Engineer: The target is methylmalonyl-CoA epimerase, and the binder is a 71-residue minibinder.
Target sequence: MKLEHIGIAVKDLAASNELFASLLGRAHYKIEAVESEGVSTSFFMAGESKIELLEASRADSPIAKFIEKRGEGIHHLAFEVEDIEAEMKRLQAEGYRLLNETPKRGADNKLICFLHPKSSNGVLVELCQSIKD
Starting binder sequence: GDDDGDDEDDAEFLEHMRAFFILMRILRELGISDRLLRFFLNMYRNMLRSRGASSSVRAEFSARYRAFMNQ

A model of the two together, with the target as the first chain:
Amino acid sequence: MKLEHIGIAVKDLAASNELFASLLGRAHYKIEAVESEGVSTSFFMAGESKIELLEASRADSPIAKFIEKRGEGIHHLAFEVEDIEAEMKRLQAEGYRLLNETPKRGADNKLICFLHPKSSNGVLVELCQSIKD
Amino acid sequence: GDDDGDDEDDAEFLEHMRAFFILMRILRELGISDRLLRFFLNMYRNMLRSRGASSSVRAEFSARYRAFMNQ
């Protein structure tokens, strides 16, 4: 299990793209709309991990709700796993509470599952697995 | 002096701040660079100011920021 990305909730994707491009020394390499979550996502490389900037495209987006309550900031950590279903079973057996009963499709051609933040000291944790061709 | 520092709001800010510093320790253990960690710390500081956190909350953040970077 390794850190795949840090998801960051932002109010203005274009402005934040400029800010992070300056910080990281490279522009984002992709923007992807995730219609089911009502977000637009910019992707940056930061070493072996990615930075994902998340802008709400609708008021009912989880990102819009997060910003309303807590402002802009780190929304979640995502860890890459080899076998997401096996990891979900292992974590449930260890007492972690999952927000998904089965993996769902996320951005960047991944299967994903979230852990409930109470299981991880208030940090929203995502498990992700690359979908292979 | 700002009235945005009501004690009800302070408790909520301090709870979120505790979770944030747990997150920062996790990121450091995972090898996130000091440059990027400082950027996240400064982003959080700016969020506290823009959301009207009290001077007490902001002082607590500054103390925890210094402690975190001196580890």
């Amino acid at each position: 299990m390794k850190l795949e990305h840090i998801g960051i909730a932002v109010k203005d994707l274009a402005a934040s793209n400029e800010l992070f491009a300056s910080l990281l020394g490279r522009a984002h390499y992709k923007i992807e709309a995730v219609e089911s979550e009502g977000v637009s996502t910019s992707f940056f490389m930061a070493g072996e991990s990615k930075i994902e900037l998340l802008e709400a495209s609708r008021a009912d987006s989880p990102i819009a709700k997060f910003i309303e309550k807590r402002g802009e900031g780190i929304h979640h950590l995502a860890f890459e796993v080899e076998d997401i279903e096996a990891e979900m079973k292992r974590l449930q057996a260890e007492g972690y509470r999952l927000l998904n009963e089965t993996p769902k499709r996320g951005a960047d051609n991944k299967l994903i599952c979230f852990l409930h933040p109470k299981s991880s000291n208030g940090v929203l944790v995502e498990l992700c697995q690359s979908i292979k061709d | 002096g700002d009235d945005d520092g009501d004690d009800e709001d302070d408790a909520e800010f301090l709870e979120h701040m505790r979770a944030f510093f747990i997150l920062m320790r996790i990121l450091r253990e995972l090898g996130i660079s000091d440059r990027l960690l400082r950027f996240f710390l400064n982003m959080y500081r700016n969020m506290l100011r823009s959301r009207g956190a009290s001077s007490s909350v902001r002082a607590e953040f500054s103390a925890r920021y210094r402690a975190f970077m001196n580890q």
No measured affinities support anything said here about binding; the structures and the outcomes are all computed predictions. First edit: any binding benefit from A19Q?

Analyst: Yes, a predicted benefit. Binder residue 19 sits on helix 1. Ala19 only grazes the target's Asn121 and Val123, while Gln19 rests against the target's Gly122. The likely reason is reach: glutamine is longer than alanine and can fill space beside this loop. The working design now carries A19Q.

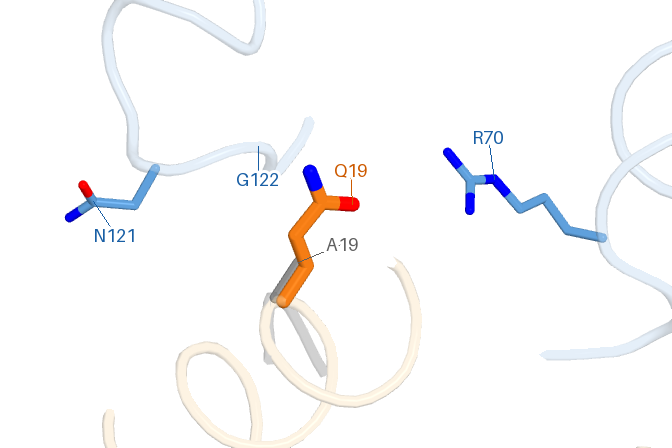
Close-up of A19Q, with the old side chain in gray, the new one in orange, and the target's Arg70, Asn121 and Gly122 in blue. Dashes in these pictures mark polar contacts in a single prediction; the text follows the consensus of the predictions, so the two can differ.

Engineer: Next is H16F, also on helix 1. Does it favour binding or disfavour it?

Analyst: It favours binding, by the prediction. The binder's His16 lies against the target's Arg70; Phe16 covers both Lys69 and Arg70. A larger aromatic surface probably suits the long side chains of these two residues. The binder's Gln19 also gains a hydrogen bond to the target's Arg70, although Ile32 loses its contact with Ile6. H16F joins A19Q in the working design.

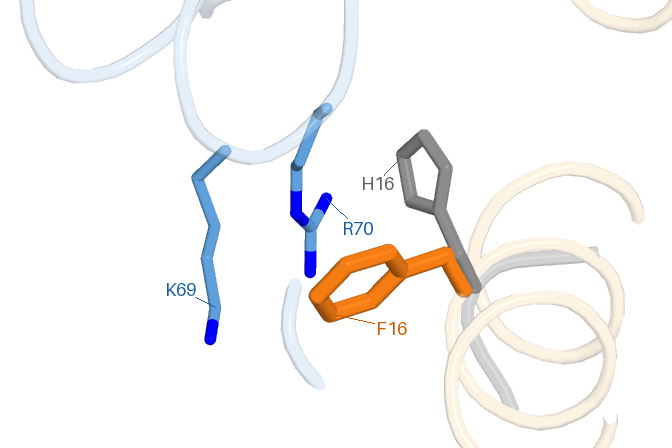
Close-up of H16F beside the target's Lys69 and Arg70.

Engineer: Now a double mutant, I22T/R51K, with one edit on each helix. Would it bind the target weaker than the working design, or stronger?

Analyst: Weaker, most likely. Thr22 keeps the contact Ile22 has with the target's Asn121. On helix 2, Arg51 hydrogen-bonds to the backbone of the target's Ile67, Glu68 and Lys69 and packs against Arg70 and Gly71; Lys51 keeps only a hydrogen bond to the backbone of Glu68. That loss may matter, but the edits come together, so neither can be blamed alone. The pair is dropped.

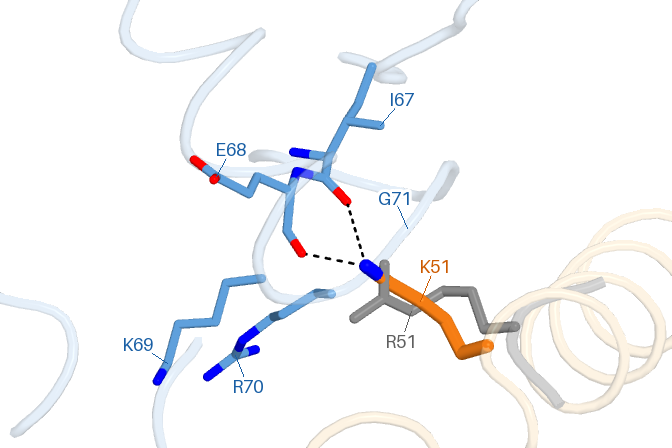
Close-up of R51K, with the target's Ile67, Glu68, Lys69, Arg70 and Gly71.

Engineer: Another pair, E12Q/F40W. Does it make the binder–target association less stable?

Analyst: Yes, the association is predicted to become much less stable. In the working design, the binder's Glu12 forms a salt bridge with the target's Lys69, and Phe40 on helix 2 packs against Ile6, Ile8 and Ile74. The mutant has no trustworthy modelled placement, so its new contacts can't be read. Glutamine lacks the charge for a salt bridge, and tryptophan may be too bulky for the Phe40 site, but this mutant can't separate the two effects. Neither edit is kept.

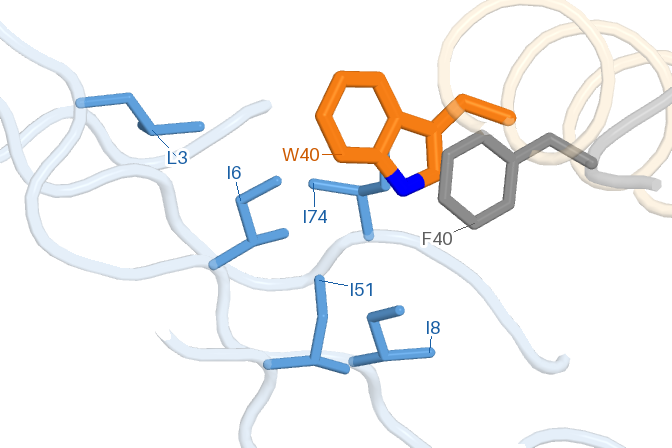
Close-up of F40W, with the target's Leu3, Ile6, Ile8, Ile51 and Ile74.

Engineer: L27D, on helix 1. Would it make the binder better?

Analyst: Probably not; it looks far worse. The binder's Leu27 packs against the target's Ile6 and Leu77, both greasy. Aspartate would bring a negative charge there, which is the likely problem, though the model gives no dependable pose to check. Leu27 stays.

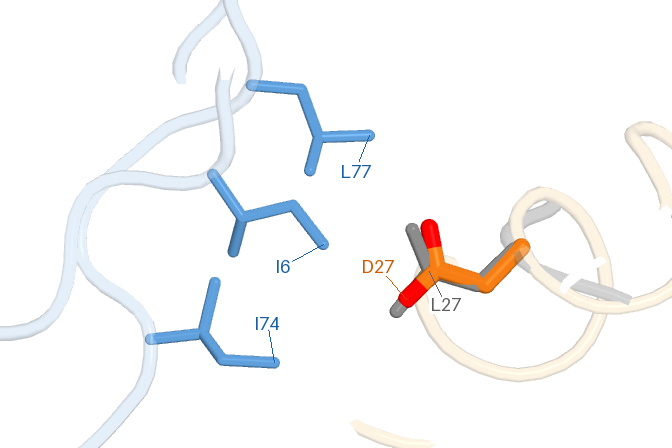
Close-up of L27D, the mutant laid onto the earlier design's pose, with the target's Ile6, Ile74 and Leu77.

Engineer: R51L, this time without a partner edit. Does it weaken the interaction between the binder and the target?

Analyst: Yes, the predicted interaction weakens greatly. Leu51 still touches the target's Arg70, but loses Gly71 and all the hydrogen bonds to the backbone of Ile67, Glu68 and Lys69. Leucine is shorter than arginine and cannot hydrogen-bond, which may explain the drop. Small gains by the binder's Ile32 and Met47 do not make up for it. Arg51 stays.

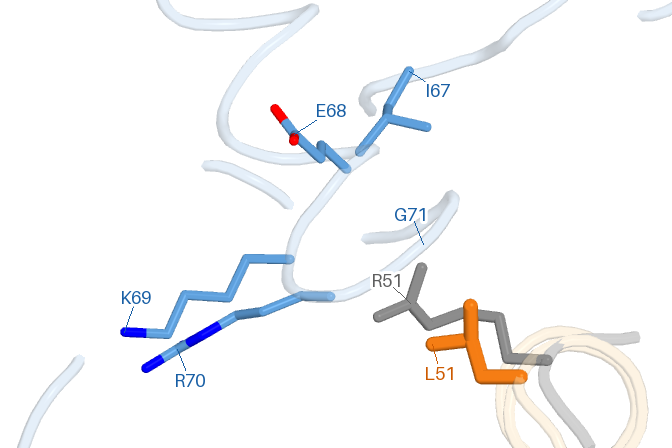
Close-up of R51L, with the target's Ile67, Glu68, Lys69, Arg70 and Gly71.

Engineer: Any binding benefit from F16N/L27Y, two edits on helix 1?

Analyst: None; the pair is predicted to be a serious liability. It replaces Phe16, which covers the target's Lys69 and Arg70, and Leu27, which sits on Ile6 and Leu77. No reliable pose emerges for the mutant. Both new side chains are more polar than the old ones, a possible cause, but the shares of the two edits remain unknown. The working design is unchanged.

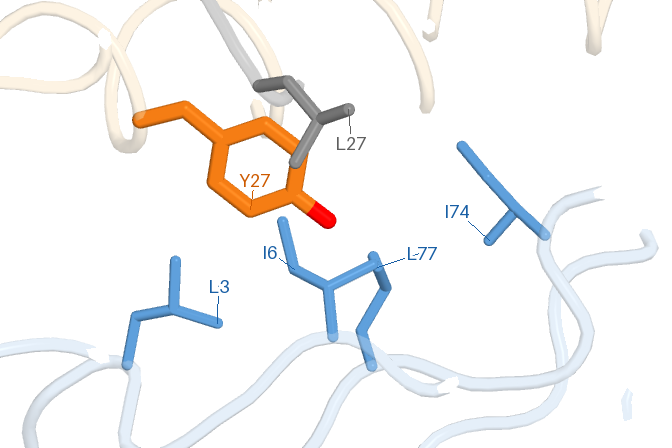
Close-up of L27Y, with the target's Leu3, Ile6, Ile74 and Leu77.

Engineer: L23Q/L30H, again both on helix 1. Does the pair favour binding or disfavour it?

Analyst: It favours binding, by the prediction. Oddly, the edited positions keep their partners: residue 23 still packs against the target's Ile74, Leu77 and Val123, and residue 30 against Leu3 and Phe79. The gains appear nearby, where the binder's Arg18 hydrogen-bonds to the backbone of Asn121, Ile22 reaches Val123 and Ile26 reaches Leu77. Nothing shows which edit helps, or whether both do. Both enter the working design.

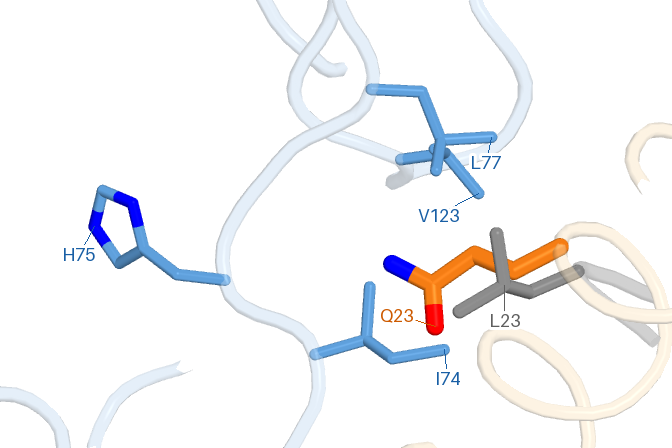
Close-up of L23Q, with the target's Ile74, His75, Leu77 and Val123.

Engineer: Back to helix 2 with R51M. Would this mutant bind weaker than the working design, or stronger?

Analyst: Probably neither; the two are predicted to be roughly equal. Met51 loses arginine's hydrogen bonds to the target backbone but still packs against both Arg70 and Gly71. Leu51 lost those bonds too and fared far worse, so their loss alone can't explain that result. Methionine's greater length may help it keep the packing. Arg51 remains.

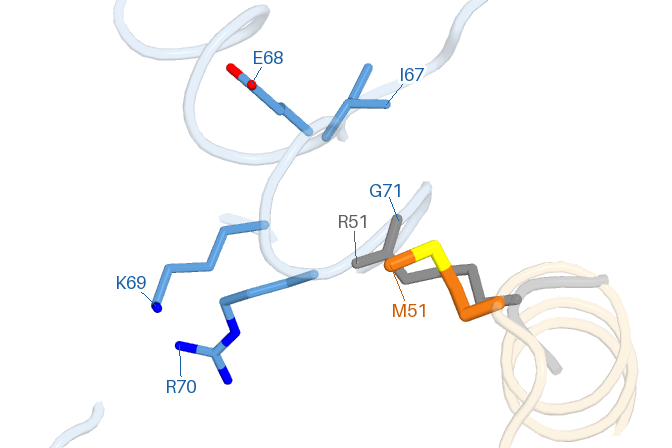
Close-up of R51M, with the target's Ile67, Glu68, Lys69, Arg70 and Gly71.

Engineer: I32K is in the loop between the helices. Does it make the association less stable?

Analyst: No, predicted stability is about the same. Ile32 packs against the target's Leu3 and Ile6, whereas Lys32 hydrogen-bonds to Ser49 and to the backbone of Ala46. Polar contacts seem to replace greasy ones at no clear net gain. The edit is not adopted.

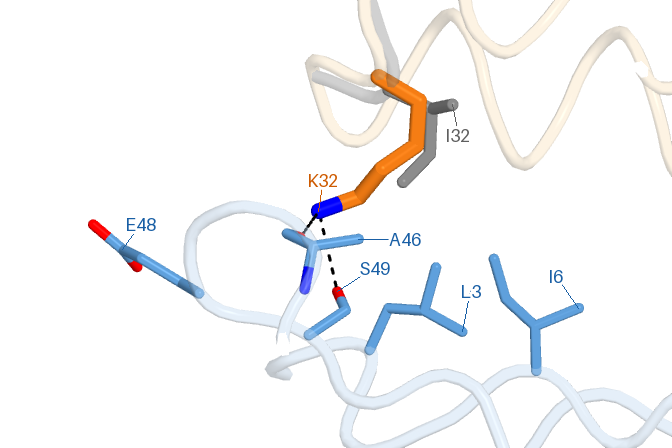
Close-up of I32K, with the target's Leu3, Ile6, Ala46, Glu48 and Ser49.

Engineer: R18F, on helix 1. Would it make the binder better?

Analyst: Probably not; predicted binding looks unchanged. Arg18 hydrogen-bonds to the backbone of the target's Asn121, and Phe18 finds no lasting contact in its place. That bond seems to contribute little. Arg18 stays.

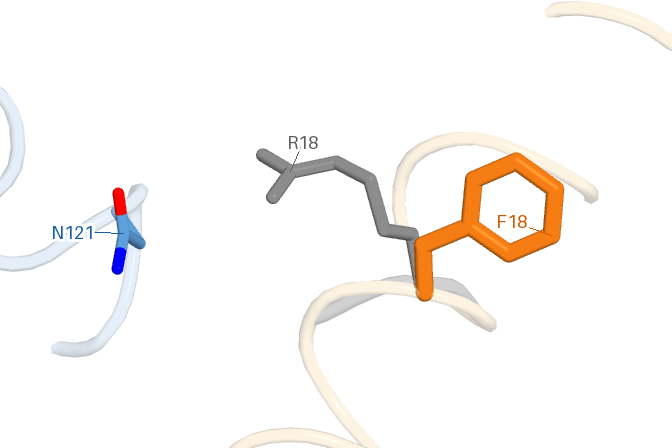
Close-up of R18F beside the target's Asn121.

Engineer: Then R18Y, which adds a hydroxyl to that ring. Does it weaken the interaction?

Analyst: No, the interaction is essentially unaffected in the prediction. Tyr18 also loses the hydrogen bond to Asn121 and settles on nothing else, while the binder's Phe40 picks up a contact with the target's Phe20. The working design keeps Arg18.

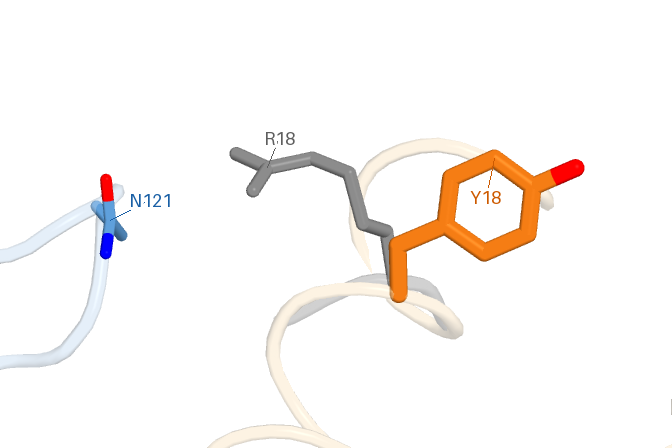
Close-up of R18Y beside the target's Asn121.

Engineer: Any binding benefit from R35Q, near the start of helix 2?

Analyst: No benefit and no harm, as predicted. Arg35 makes only fleeting contact with the target's Ser22 and Leu23; Gln35 packs against Leu23. Losing the positive charge seems to cost nothing here, and the extra contact doesn't show up as better binding. The edit isn't carried forward.

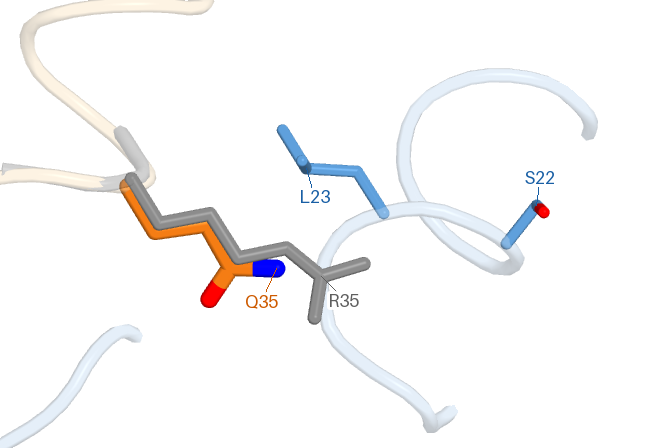
Close-up of R35Q, with the target's Ser22 and Leu23.

Engineer: R18K keeps the positive charge at position 18. Does it favour binding or disfavour it?

Analyst: Neither, it seems, from the prediction. Lys18 has no steady contact with the target, so the hydrogen bond to Asn121 goes again. Lysine, phenylalanine and tyrosine all come out level with arginine, which suggests this position is permissive. Arg18 remains.

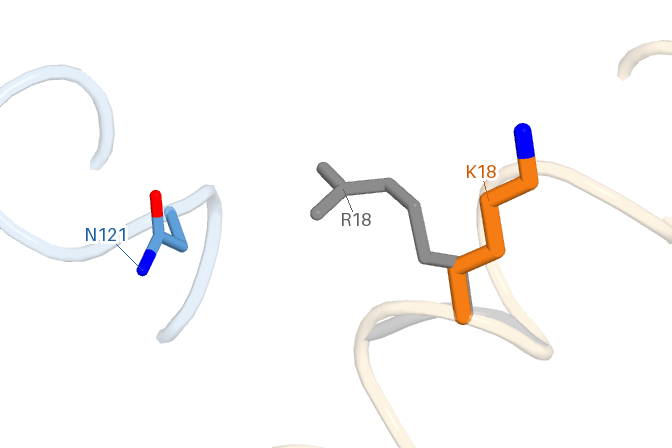
Close-up of R18K beside the target's Asn121.

Engineer: F16E puts a negative charge near the target's Lys69 and Arg70. Weaker than the working design, or stronger?

Analyst: Probably neither; predicted binding is roughly equal. Glu16 still packs against Arg70 but loses Lys69, and the binder's Glu12 loses its salt bridge with that lysine. Opposite charge near Arg70 may offset the lost aromatic surface. Phe16 stays.

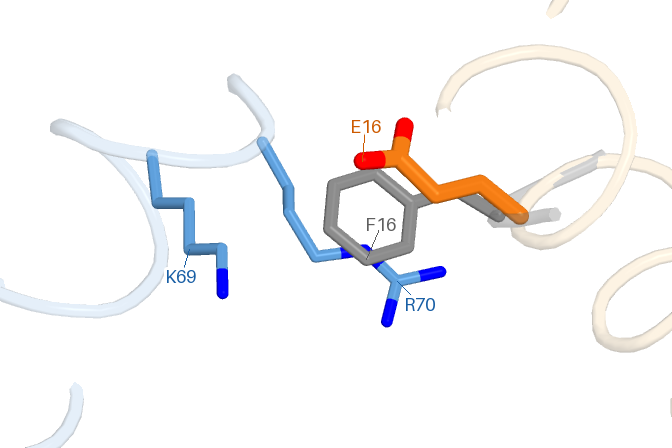
Close-up of F16E, with the target's Lys69 and Arg70.

Engineer: F40V, on helix 2, tests a smaller side chain. Does it make the association less stable?

Analyst: Yes, the association is predicted to become much less stable. Phe40 packs against the target's Ile6, Ile8 and Ile74. Valine is also greasy but much smaller, so it probably leaves this site underfilled; without a dependable pose, that stays an inference. Phe40 is kept.

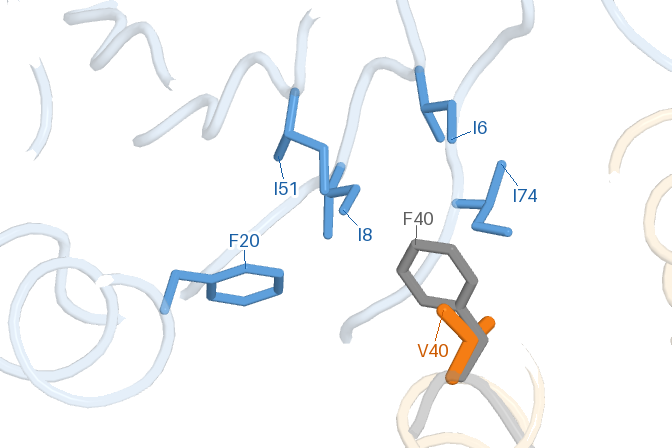
Close-up of F40V, the mutant laid onto the earlier design's pose, with the target's Ile6, Ile8, Phe20, Ile51 and Ile74.

Engineer: Would Q23Y, on helix 1, make the binder better?

Analyst: Probably not; predicted binding looks unchanged. Tyr23 keeps Gln23's contacts with the target's Ile74, Leu77 and Val123, then adds packing on His76 and hydrogen bonds to the backbone of His75 and Leu124. The contacts don't explain why these additions bring no gain. Gln23 stays.

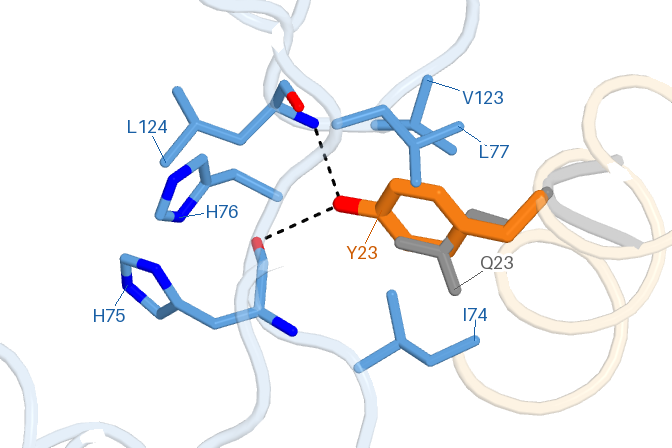
Close-up of Q23Y, with the target's Ile74, His75, His76, Leu77, Val123 and Leu124.

Engineer: A pair across the two helices, F16K/F39I. Does it weaken the interaction?

Analyst: Yes, it weakens the predicted interaction. Lys16 hydrogen-bonds to the backbone of the target's Lys69 but places a positive charge near Arg70. Ile39 keeps Leu23 and loses Leu19 and Phe20, which Phe39 also covers. Like charges and a smaller side chain are both plausible causes, and the pair doesn't separate them. Neither edit is carried forward.

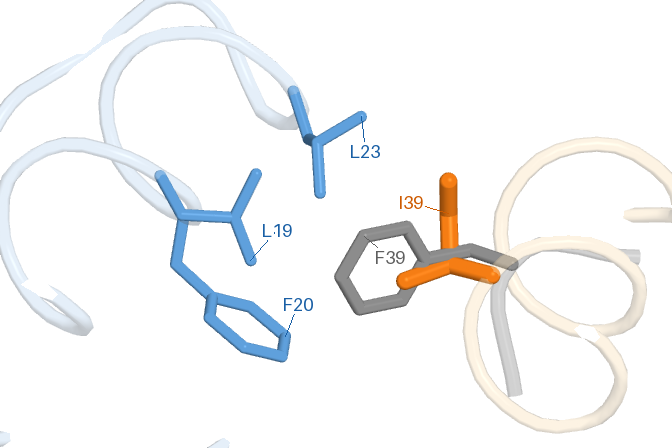
Close-up of F39I, with the target's Leu19, Phe20 and Leu23.

Engineer: Last, E12I on helix 1. Any binding benefit?

Analyst: No benefit, no harm, by the prediction. Ile12 gives up Glu12's salt bridge with the target's Lys69 and makes no steady contact instead. That bridge appears dispensable in this setting. Glu12 stays.

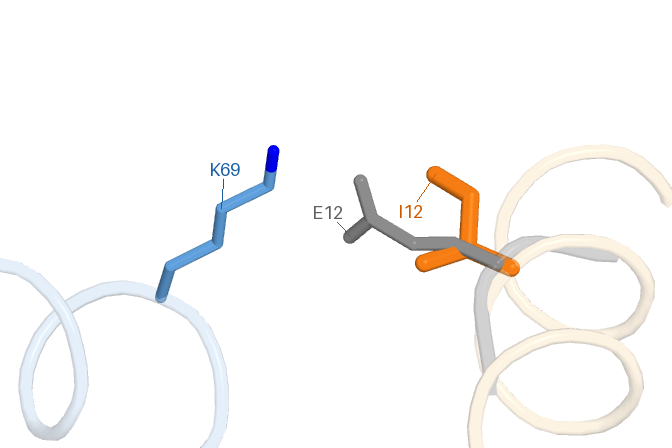
Close-up of E12I beside the target's Lys69.

Engineer: Which design finishes as the best?

Analyst: The one carrying A19Q, H16F and L23Q/L30H, predicted to bind far better than the start.
Final binder sequence: GDDDGDDEDDAEFLEFMRQFFIQMRILREHGISDRLLRFFLNMYRNMLRSRGASSSVRAEFSARYRAFMNQ

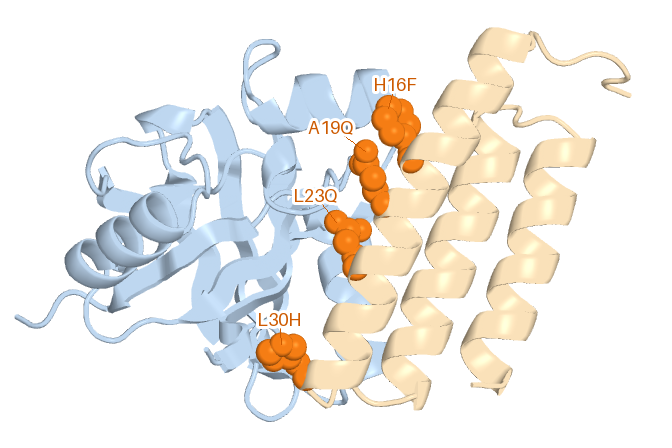
The whole final complex, with the target in pale blue, the binder in pale orange, and the side chains that differ from the start as orange spheres.

Engineer: So what does this target want from a binder?

Analyst: The predictions favor a greasy core. At position 27, leucine faces the target's Ile6 and Leu77, and aspartate there is heavily penalized; tyrosine also fails, but only alongside F16N. At position 40, phenylalanine fits against Ile6, Ile8 and Ile74. Valine alone is far worse, and tryptophan fails in a pair with E12Q. Phe39 is worth keeping over the target's Leu19, Phe20 and Leu23, though the evidence against isoleucine comes from a pair.

Around that core, polar side chains can work. Glutamine at 19 is favored beside Gly122. Glutamine at 23 and histidine at 30 are favored together, with their separate effects unknown.

Near the target's Lys69 and Arg70, position 16 favors phenylalanine over histidine and tolerates glutamate. Lysine is doubtful there, since it was tried only with F39I. At 51, a long side chain that packs against Arg70 and Gly71 seems best: arginine and methionine come out level, leucine is far worse, and lysine is uncertain because it came with I22T.

Positions 12, 18, 32 and 35 look forgiving in the single edits tried, so they are poor places to expect large gains. Above all, avoid charge or lost bulk in the core, and don't assume that an added hydrogen bond means stronger binding.